Mutating a nanobody against UPF0235 protein E6I75_10040

An aspartate, the second of two adjacent ones in a loop, stands out at the binding site on UPF0235 protein E6I75_10040 from a Chloroflexota bacterium. Beside it lie strands bearing small and aliphatic side chains, and a pair of arginines. The binder is a 118-residue nanobody. All structures and binding outcomes here come from computation, not measurement.

Target sequence: MLRLAVLAHPAARVERVELLDDASLGVWVRARPVEGQANVAIERAIALALGLRSRQVRMVGGSTSRRKIVEIDLPSRAVLEDRLGTRPTT

Starting nanobody: QVQLQESGGGLVQAGGSLRLSCAGSGRLSDSFSVAWFRQAPGKEREFVSSIFWDLGLTVYRDSVKGRFTIARDNAANAVYLQMNSLKPEDTAVYYCAARDLDTGKRYWGQGTQVTVSS

The two are predicted to dock like this:
């Protein structure tokens, strides 16, 4: 299980997920910034980007509507990086 | 505008400890993340650790988990990296970087050398 910070961008024109160099995820979703709608869309977008089922990504916290914590059912950060197509730095 | 300054680097024997500090010239608000990176000669810069203060979240590179601890001191407007059980492979220039999570803008320090002798 991994915990990562999410920087959420609701009401975006294009949906995408990006691993940032500080080990956070930038997540763009079309859903409006109504908290329940955006949270579900964020979980779904991350799961899709990682090739996971939706229940393998859970919102577990946050400080604002844009700054969230997700828990991801993957064994390591290296596996996450590999699934996103990002090569790890040594 | 934020300017970052690292300190605390130096020469230490394997098994020893160092504490790096990253101080900001401007206030590092709760909306900033701070991360440590390192770069050894002939290698790519690599992520070491990050802290997301308003989320209460810290992240570590697998090879430093259990040996390094990142922490924030709000009174000092600084972030620390406590490095214990140092190994020669930890030898690198260590950089701190801040990201304003509201704008995405990143700010870099100039680096501090850590040398771990066997």

Residues are numbered sequentially along each chain, not by an antibody scheme. At the start, the nanobody's Ser33, Ser50 and Arg99 engage that aspartate, the target's Asp22, while its CDR2 loop lies across the target's strands. Each trial mutates the parent sequence, meaning the best nanobody so far, and is compared with it.

1. Q: What does S31N/L55I, in CDR1 and CDR2, do to the starting design?

A: Predicted binding is much weaker, and the parent sequence stays. The binder's Ser31 only grazes the target's Arg67, whereas Leu55 rests against the target's Ala5, Gly62, Ser63, Arg67 and Ile69. The mutant cannot be placed reliably on the target. Isoleucine's branch near the backbone may fit poorly there, but either mutation could be responsible.

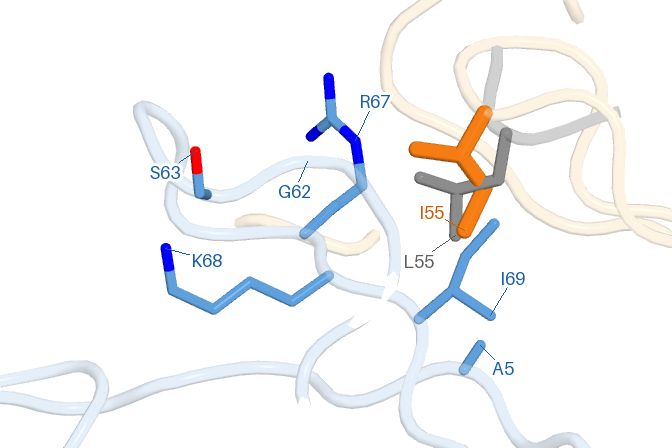
L55I is shown with target Ala5, Gly62, Ser63, Arg67 and Ile69, with the old side chain gray, the new one orange and the target's residues blue. The close-ups each come from a single predicted structure, whose polar contacts are dashed; some don't hold up in repeat predictions, and the text doesn't count them.

2. Q: How does S31L fare in CDR1?

A: It is predicted to be highly advantageous and gives the new parent sequence. Leu31 makes a backbone hydrogen bond to the target's Arg67, and the neighboring Phe32 settles onto the target's Ala5, Val6 and Leu7. Some contacts go, including the salt bridge from the binder's Asp102 to Arg67. Leucine probably acts indirectly, repositioning CDR1 so that Phe32 covers a nonpolar strand.

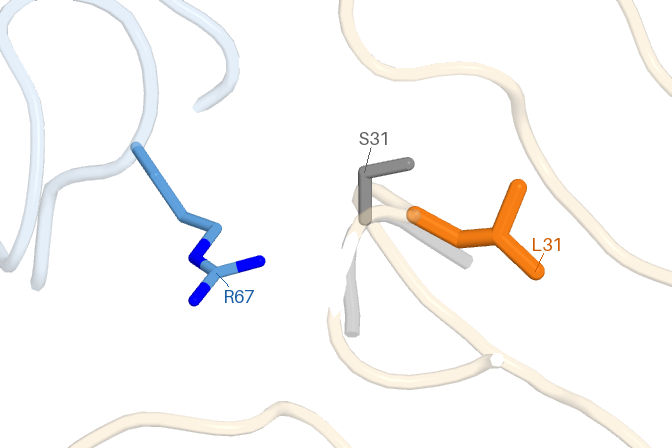
S31L is shown beside the target's Arg67.

3. Q: What follows from F32L, next door in CDR1?

A: Predicted binding is greatly reduced, so Phe32 is kept. Its ring spans the target's Ala5, Val6, Leu7, Ser24 and Arg67, while leucine reaches only Leu7 and Arg67. Being hydrophobic is apparently not enough, and the breadth of the ring seems to matter.

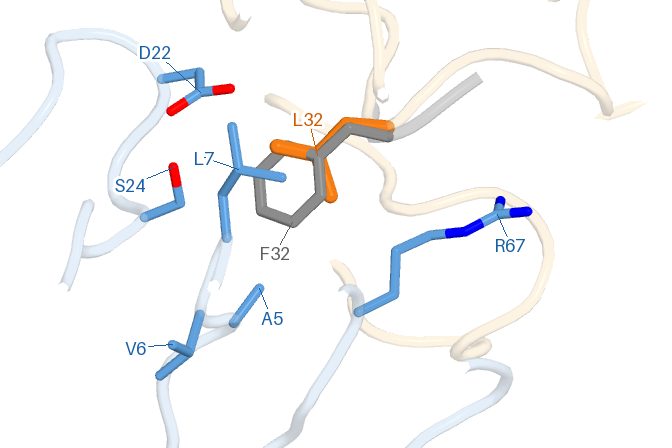
F32L is shown with target Ala5, Val6, Leu7, Ser24 and Arg67.

4. Q: What is the effect of L101F/D102P in CDR3?

A: Predicted binding is improved, and both mutations join S31L in the parent sequence. Leu101 lay against the target's Arg67, whereas Phe101 covers its Leu7, Arg66 and Arg67. The backbone hydrogen bond to Arg66 passes from binder position 101 to Pro102, where aspartate made little contact. An aromatic ring suits leucine and the long stems of arginines, and proline may stiffen the loop, but this trial cannot divide the credit.

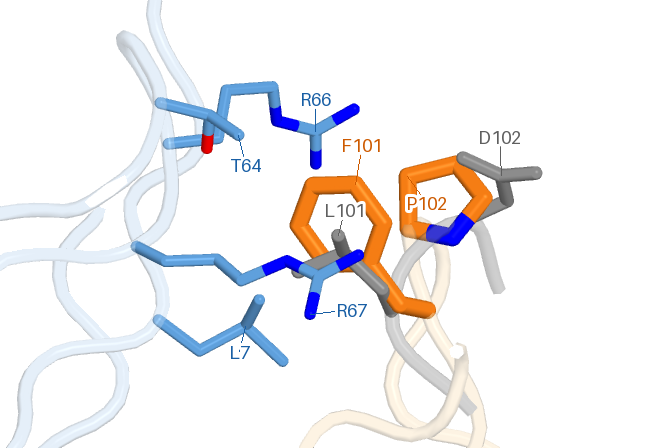
L101F/D102P is shown with target Leu7, Thr64, Arg66 and Arg67.

5. Q: What happens with F32L/L55F, which trades side chains between CDR1 and CDR2?

A: The pair is predicted to be very damaging and is dropped. In the parent sequence, Phe32 covers the target's Ala5 to Leu7 and Ser24, and Leu55 nestles among its Ala5, Gly62, Arg67, Lys68 and Ile69. No dependable complex emerges for the mutant. F32L was already costly alone, so the effect of Phe55 remains unknown.

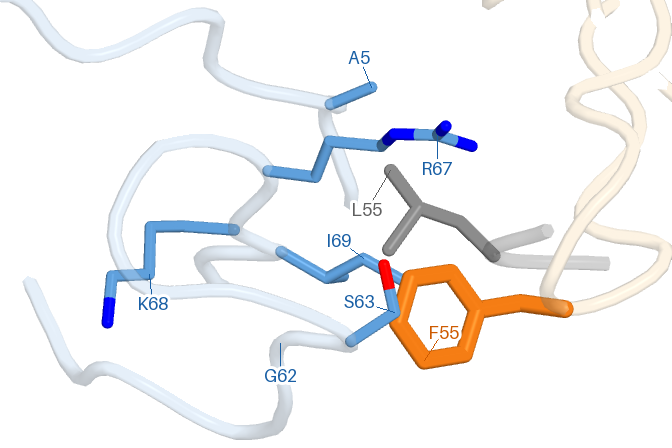
L55F is shown with target Ala5, Gly62, Arg67, Lys68 and Ile69.

6. Q: How does CDR3 respond to G104F?

A: Predicted binding is far weaker, and glycine stays. Gly104 merely brushes the target's Leu7, while phenylalanine lies against its Leu7, His9 and Arg66. However, the binder's Phe32 loses the target's Ala5. The added ring may crowd Phe32, or the loop may need glycine's flexibility.

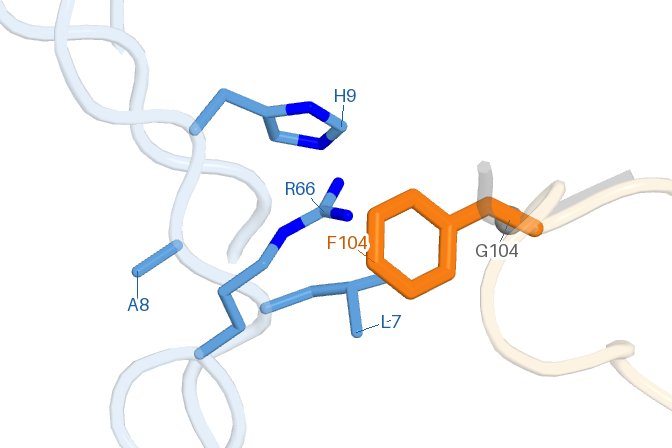
G104F is shown with target Leu7, Ala8, His9 and Arg66.

7. Q: What does R106H do near the end of CDR3?

A: It is predicted to be harmful, so Arg106 remains. A salt bridge to the target's Asp21 becomes a hydrogen bond, with added packing on the target's Thr90. Histidine is shorter and mostly uncharged, which probably makes it a poorer partner for this acidic loop.

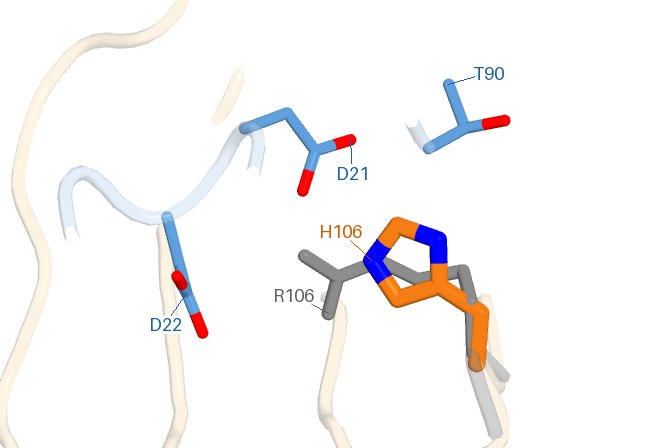
R106H is shown with target Asp21, Asp22 and Thr90.

8. Q: How does V59Y/P102W, in CDR2 and CDR3, compare?

A: Predicted binding is sharply reduced, and neither mutation is kept. Tyr59 retains valine's contact with the target's Ala23, adds Leu4, and hydrogen-bonds to the backbone of Arg3 and Ala5. Trp102 preserves the backbone bond to the target's Arg66. Elsewhere, the binder's Asp54 loses its hydrogen bond to the target's Ser63, and Phe101 leaves the target's Leu7. The extra bulk may shift the nanobody, though neither mutation can be singled out.

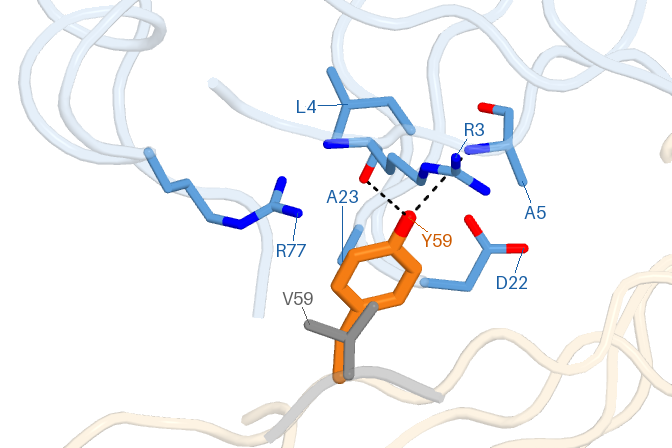
V59Y is shown with target Arg3, Leu4, Ala5 and Ala23.

9. Q: What comes of F32Y/G104W, in CDR1 and CDR3?

A: This combination is predicted to be very harmful, leaving the parent sequence in place. Tyr32 hydrogen-bonds to the backbone of the target's Val6 but keeps only Leu7 of phenylalanine's packing partners. Trp104 reaches the target's Leu7, His9 and Arg66, as Phe104 did, and the binder's Asp54 comes away from the target's Ser63. A ring at 104 was costly before, so the tyrosine is not necessarily to blame.

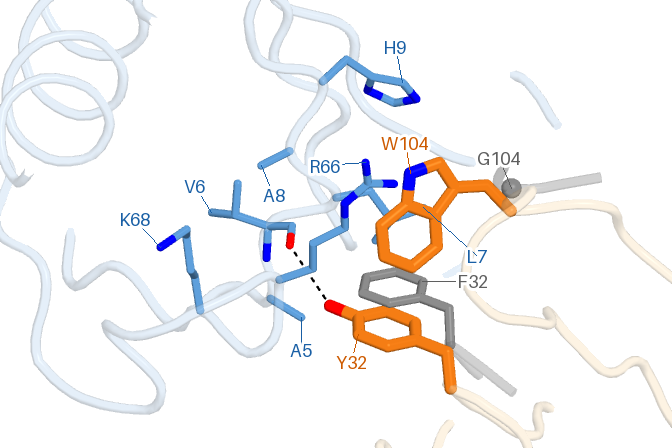
F32Y/G104W is shown with target Ala5, Val6, Leu7, His9 and Arg66.

10. Q: What does P102E do in CDR3, near the target's arginines?

A: Predicted binding is weaker, and proline is retained. Glutamate forms no salt bridge and hardly meets the target's Arg66, to which Pro102 made a backbone hydrogen bond. The bond from binder Asp54 to target Ser63 also disappears. Loop shape may count for more here than charge.

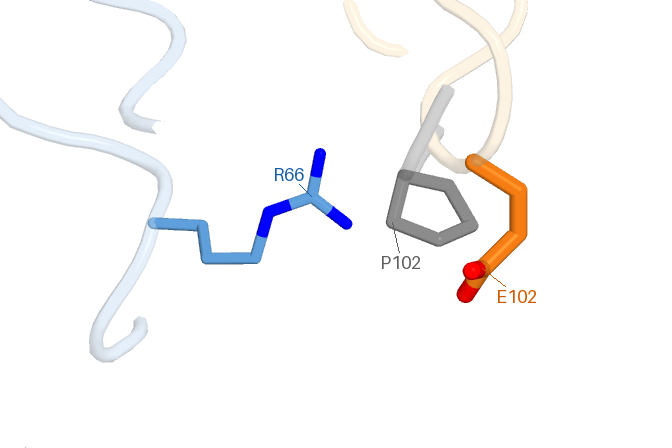
P102E is shown beside the target's Arg66.

11. Q: And F101E, one position earlier?

A: Predicted binding is reduced, so Phe101 stays. Glu101 gains a salt bridge to the target's Arg67, a hydrogen bond to Thr64 and a backbone bond to Arg66. It gives up the ring's packing on the target's Leu7, and binder Asp54 again loses its bond to Ser63. The polar gains probably fail to repay the lost nonpolar cover and the cost of stripping water from a charge.

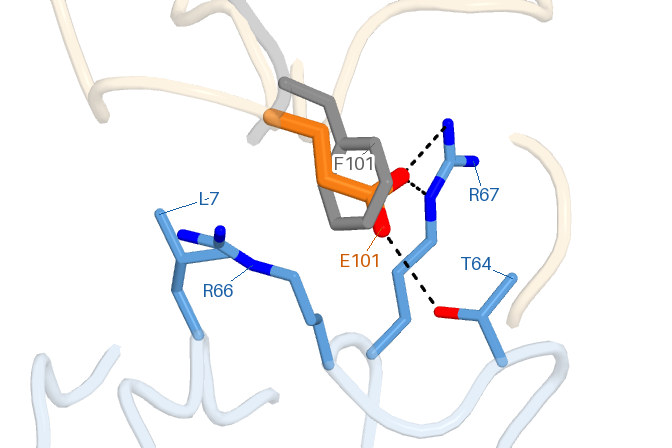
F101E is shown with target Leu7, Thr64, Arg66 and Arg67.

12. Q: What is the result of S50M at the start of CDR2?

A: The mutation is predicted to be severely damaging and is discarded. Ser50 touches the target's Asp22 and hydrogen-bonds to its backbone, whereas methionine lies against Asp21 instead. The binder's Ser33 and Phe52 also lose their hold on Asp22. A long side chain without a hydroxyl seems to disrupt the whole cluster around this aspartate.

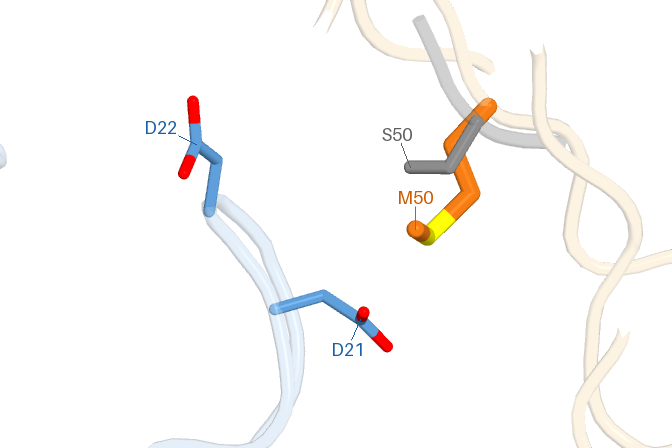
S50M is shown with target Asp21 and Asp22.

13. Q: How does A35S/F52L, in CDR1 and CDR2, turn out?

A: Predicted binding is much weaker, and the parent sequence stands. Binder position 35 scarcely touches the target's Asp22 as either alanine or serine. Phe52 contacts the target's Ala5, Asp22 and Ser24, but leucine keeps only Ala5. The binder's Ser50 also releases Asp22, and Asp54 loses its bond to the target's Ser63. Removing the ring is the likelier cause, although it is not tested alone.

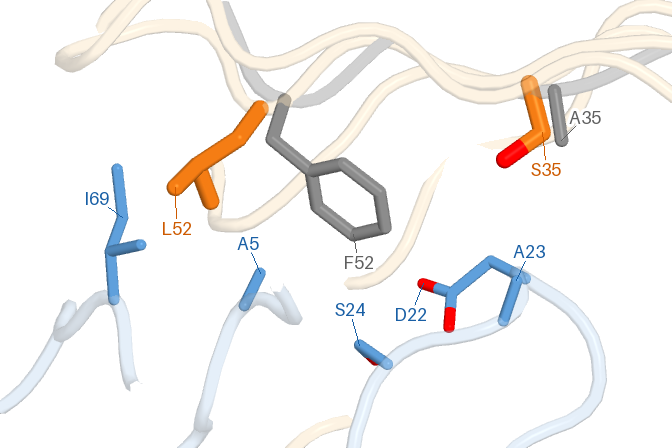
A35S/F52L is shown with target Ala5, Asp22 and Ser24.

14. Q: What does P102F do in CDR3?

A: Predicted binding is greatly reduced, so Pro102 stays. Phenylalanine loses the backbone bond to the target's Arg66 and gains little contact, while the bond from binder Asp54 to target Ser63 breaks. Together with P102E, this suggests that proline helps position the loop. Trp102 kept the backbone bond in another weaker design, so that bond alone is evidently not enough.

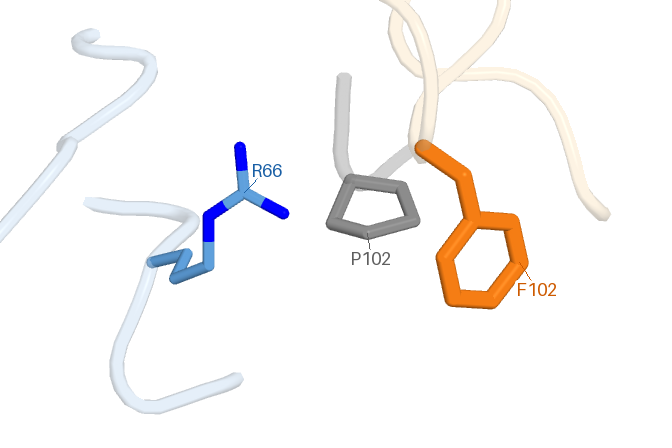
P102F is shown beside the target's Arg66.

15. Q: What happens with A35P/L57D, in CDR1 and CDR2?

A: These mutations are predicted to be highly damaging together, and neither is carried forward. The binder's Ala35 sits just within reach of the target's Asp22, and Leu57 leans on the target's Ala5 and Ile69. The mutant yields no trustworthy binding arrangement. Proline could distort the nanobody's strand, and aspartate would put a charge against nonpolar residues, so either might account for it.

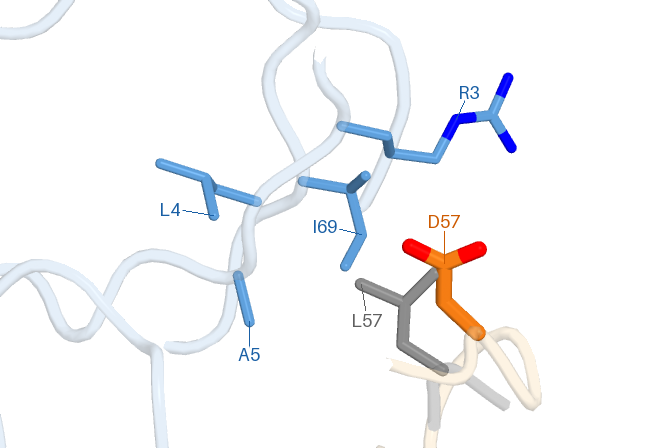
L57D is shown with target Leu4, Ala5 and Ile69.

16. Q: What does L57S do on its own in CDR2?

A: Predicted binding is far weaker, and leucine is kept. Serine makes no lasting contact in place of leucine's packing on the target's Ala5 and Ile69. Nearby, the binder's Asp54 and Leu55 lose the target's Ser63 and Gly62, respectively. Leu57 appears to anchor CDR2 on this hydrophobic patch.

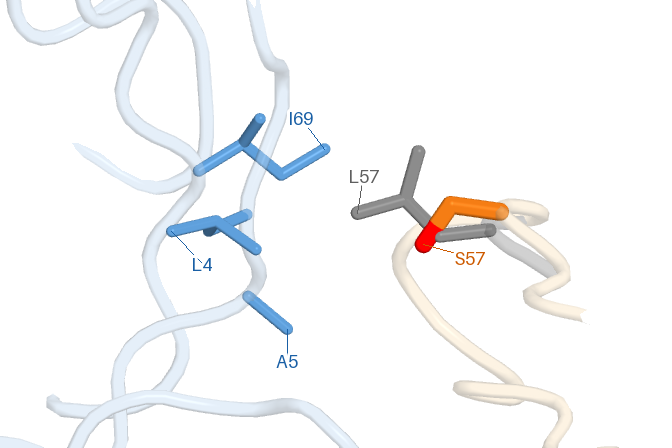
L57S is shown with target Leu4, Ala5 and Ile69.

The best design overall is S31L/L101F/D102P, from trial 4. Its modelled interface is confident, and its predicted binding is much stronger than that of the starting nanobody.

Final sequence: QVQLQESGGGLVQAGGSLRLSCAGSGRLSDLFSVAWFRQAPGKEREFVSSIFWDLGLTVYRDSVKGRFTIARDNAANAVYLQMNSLKPEDTAVYYCAARDFPTGKRYWGQGTQVTVSS

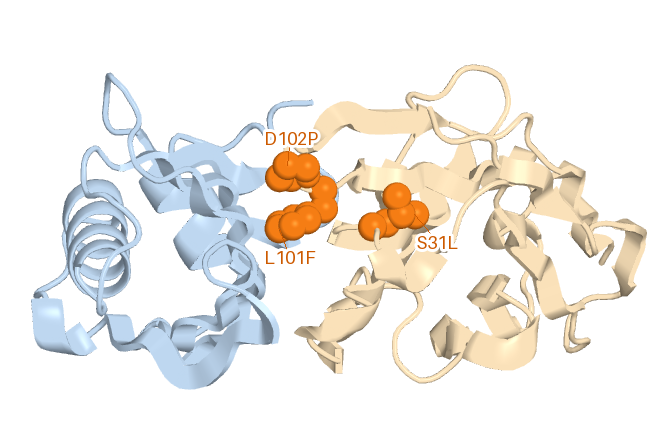
The final complex is shown with the target pale blue, the binder pale orange and the side chains changed from the start as orange spheres.

Against this target, the predictions favor nonpolar cover of the strands. The binder's Phe32, Phe52 and Phe101 supply rings over the target's Ala5 to Leu7 and Ser24, while its Leu55 and Leu57 meet the target's Ala5 and Ile69. Leu31 and Pro102 are favored too, probably for the way they set their loops near the target's Arg66 and Arg67.

At the target's Asp21 and Asp22, the predictions favor small hydroxyl side chains at binder positions 33 and 50, with arginines at 99 and 106. The hydrogen bond from binder Asp54 to target Ser63 looks worth preserving, since many weaker designs lose it, although no trial mutates Asp54 itself. The changes to avoid are bulk at binder positions 50 and 104, a smaller side chain at 32 or 57, and glutamate at 101 or 102, even with the target's arginines so close.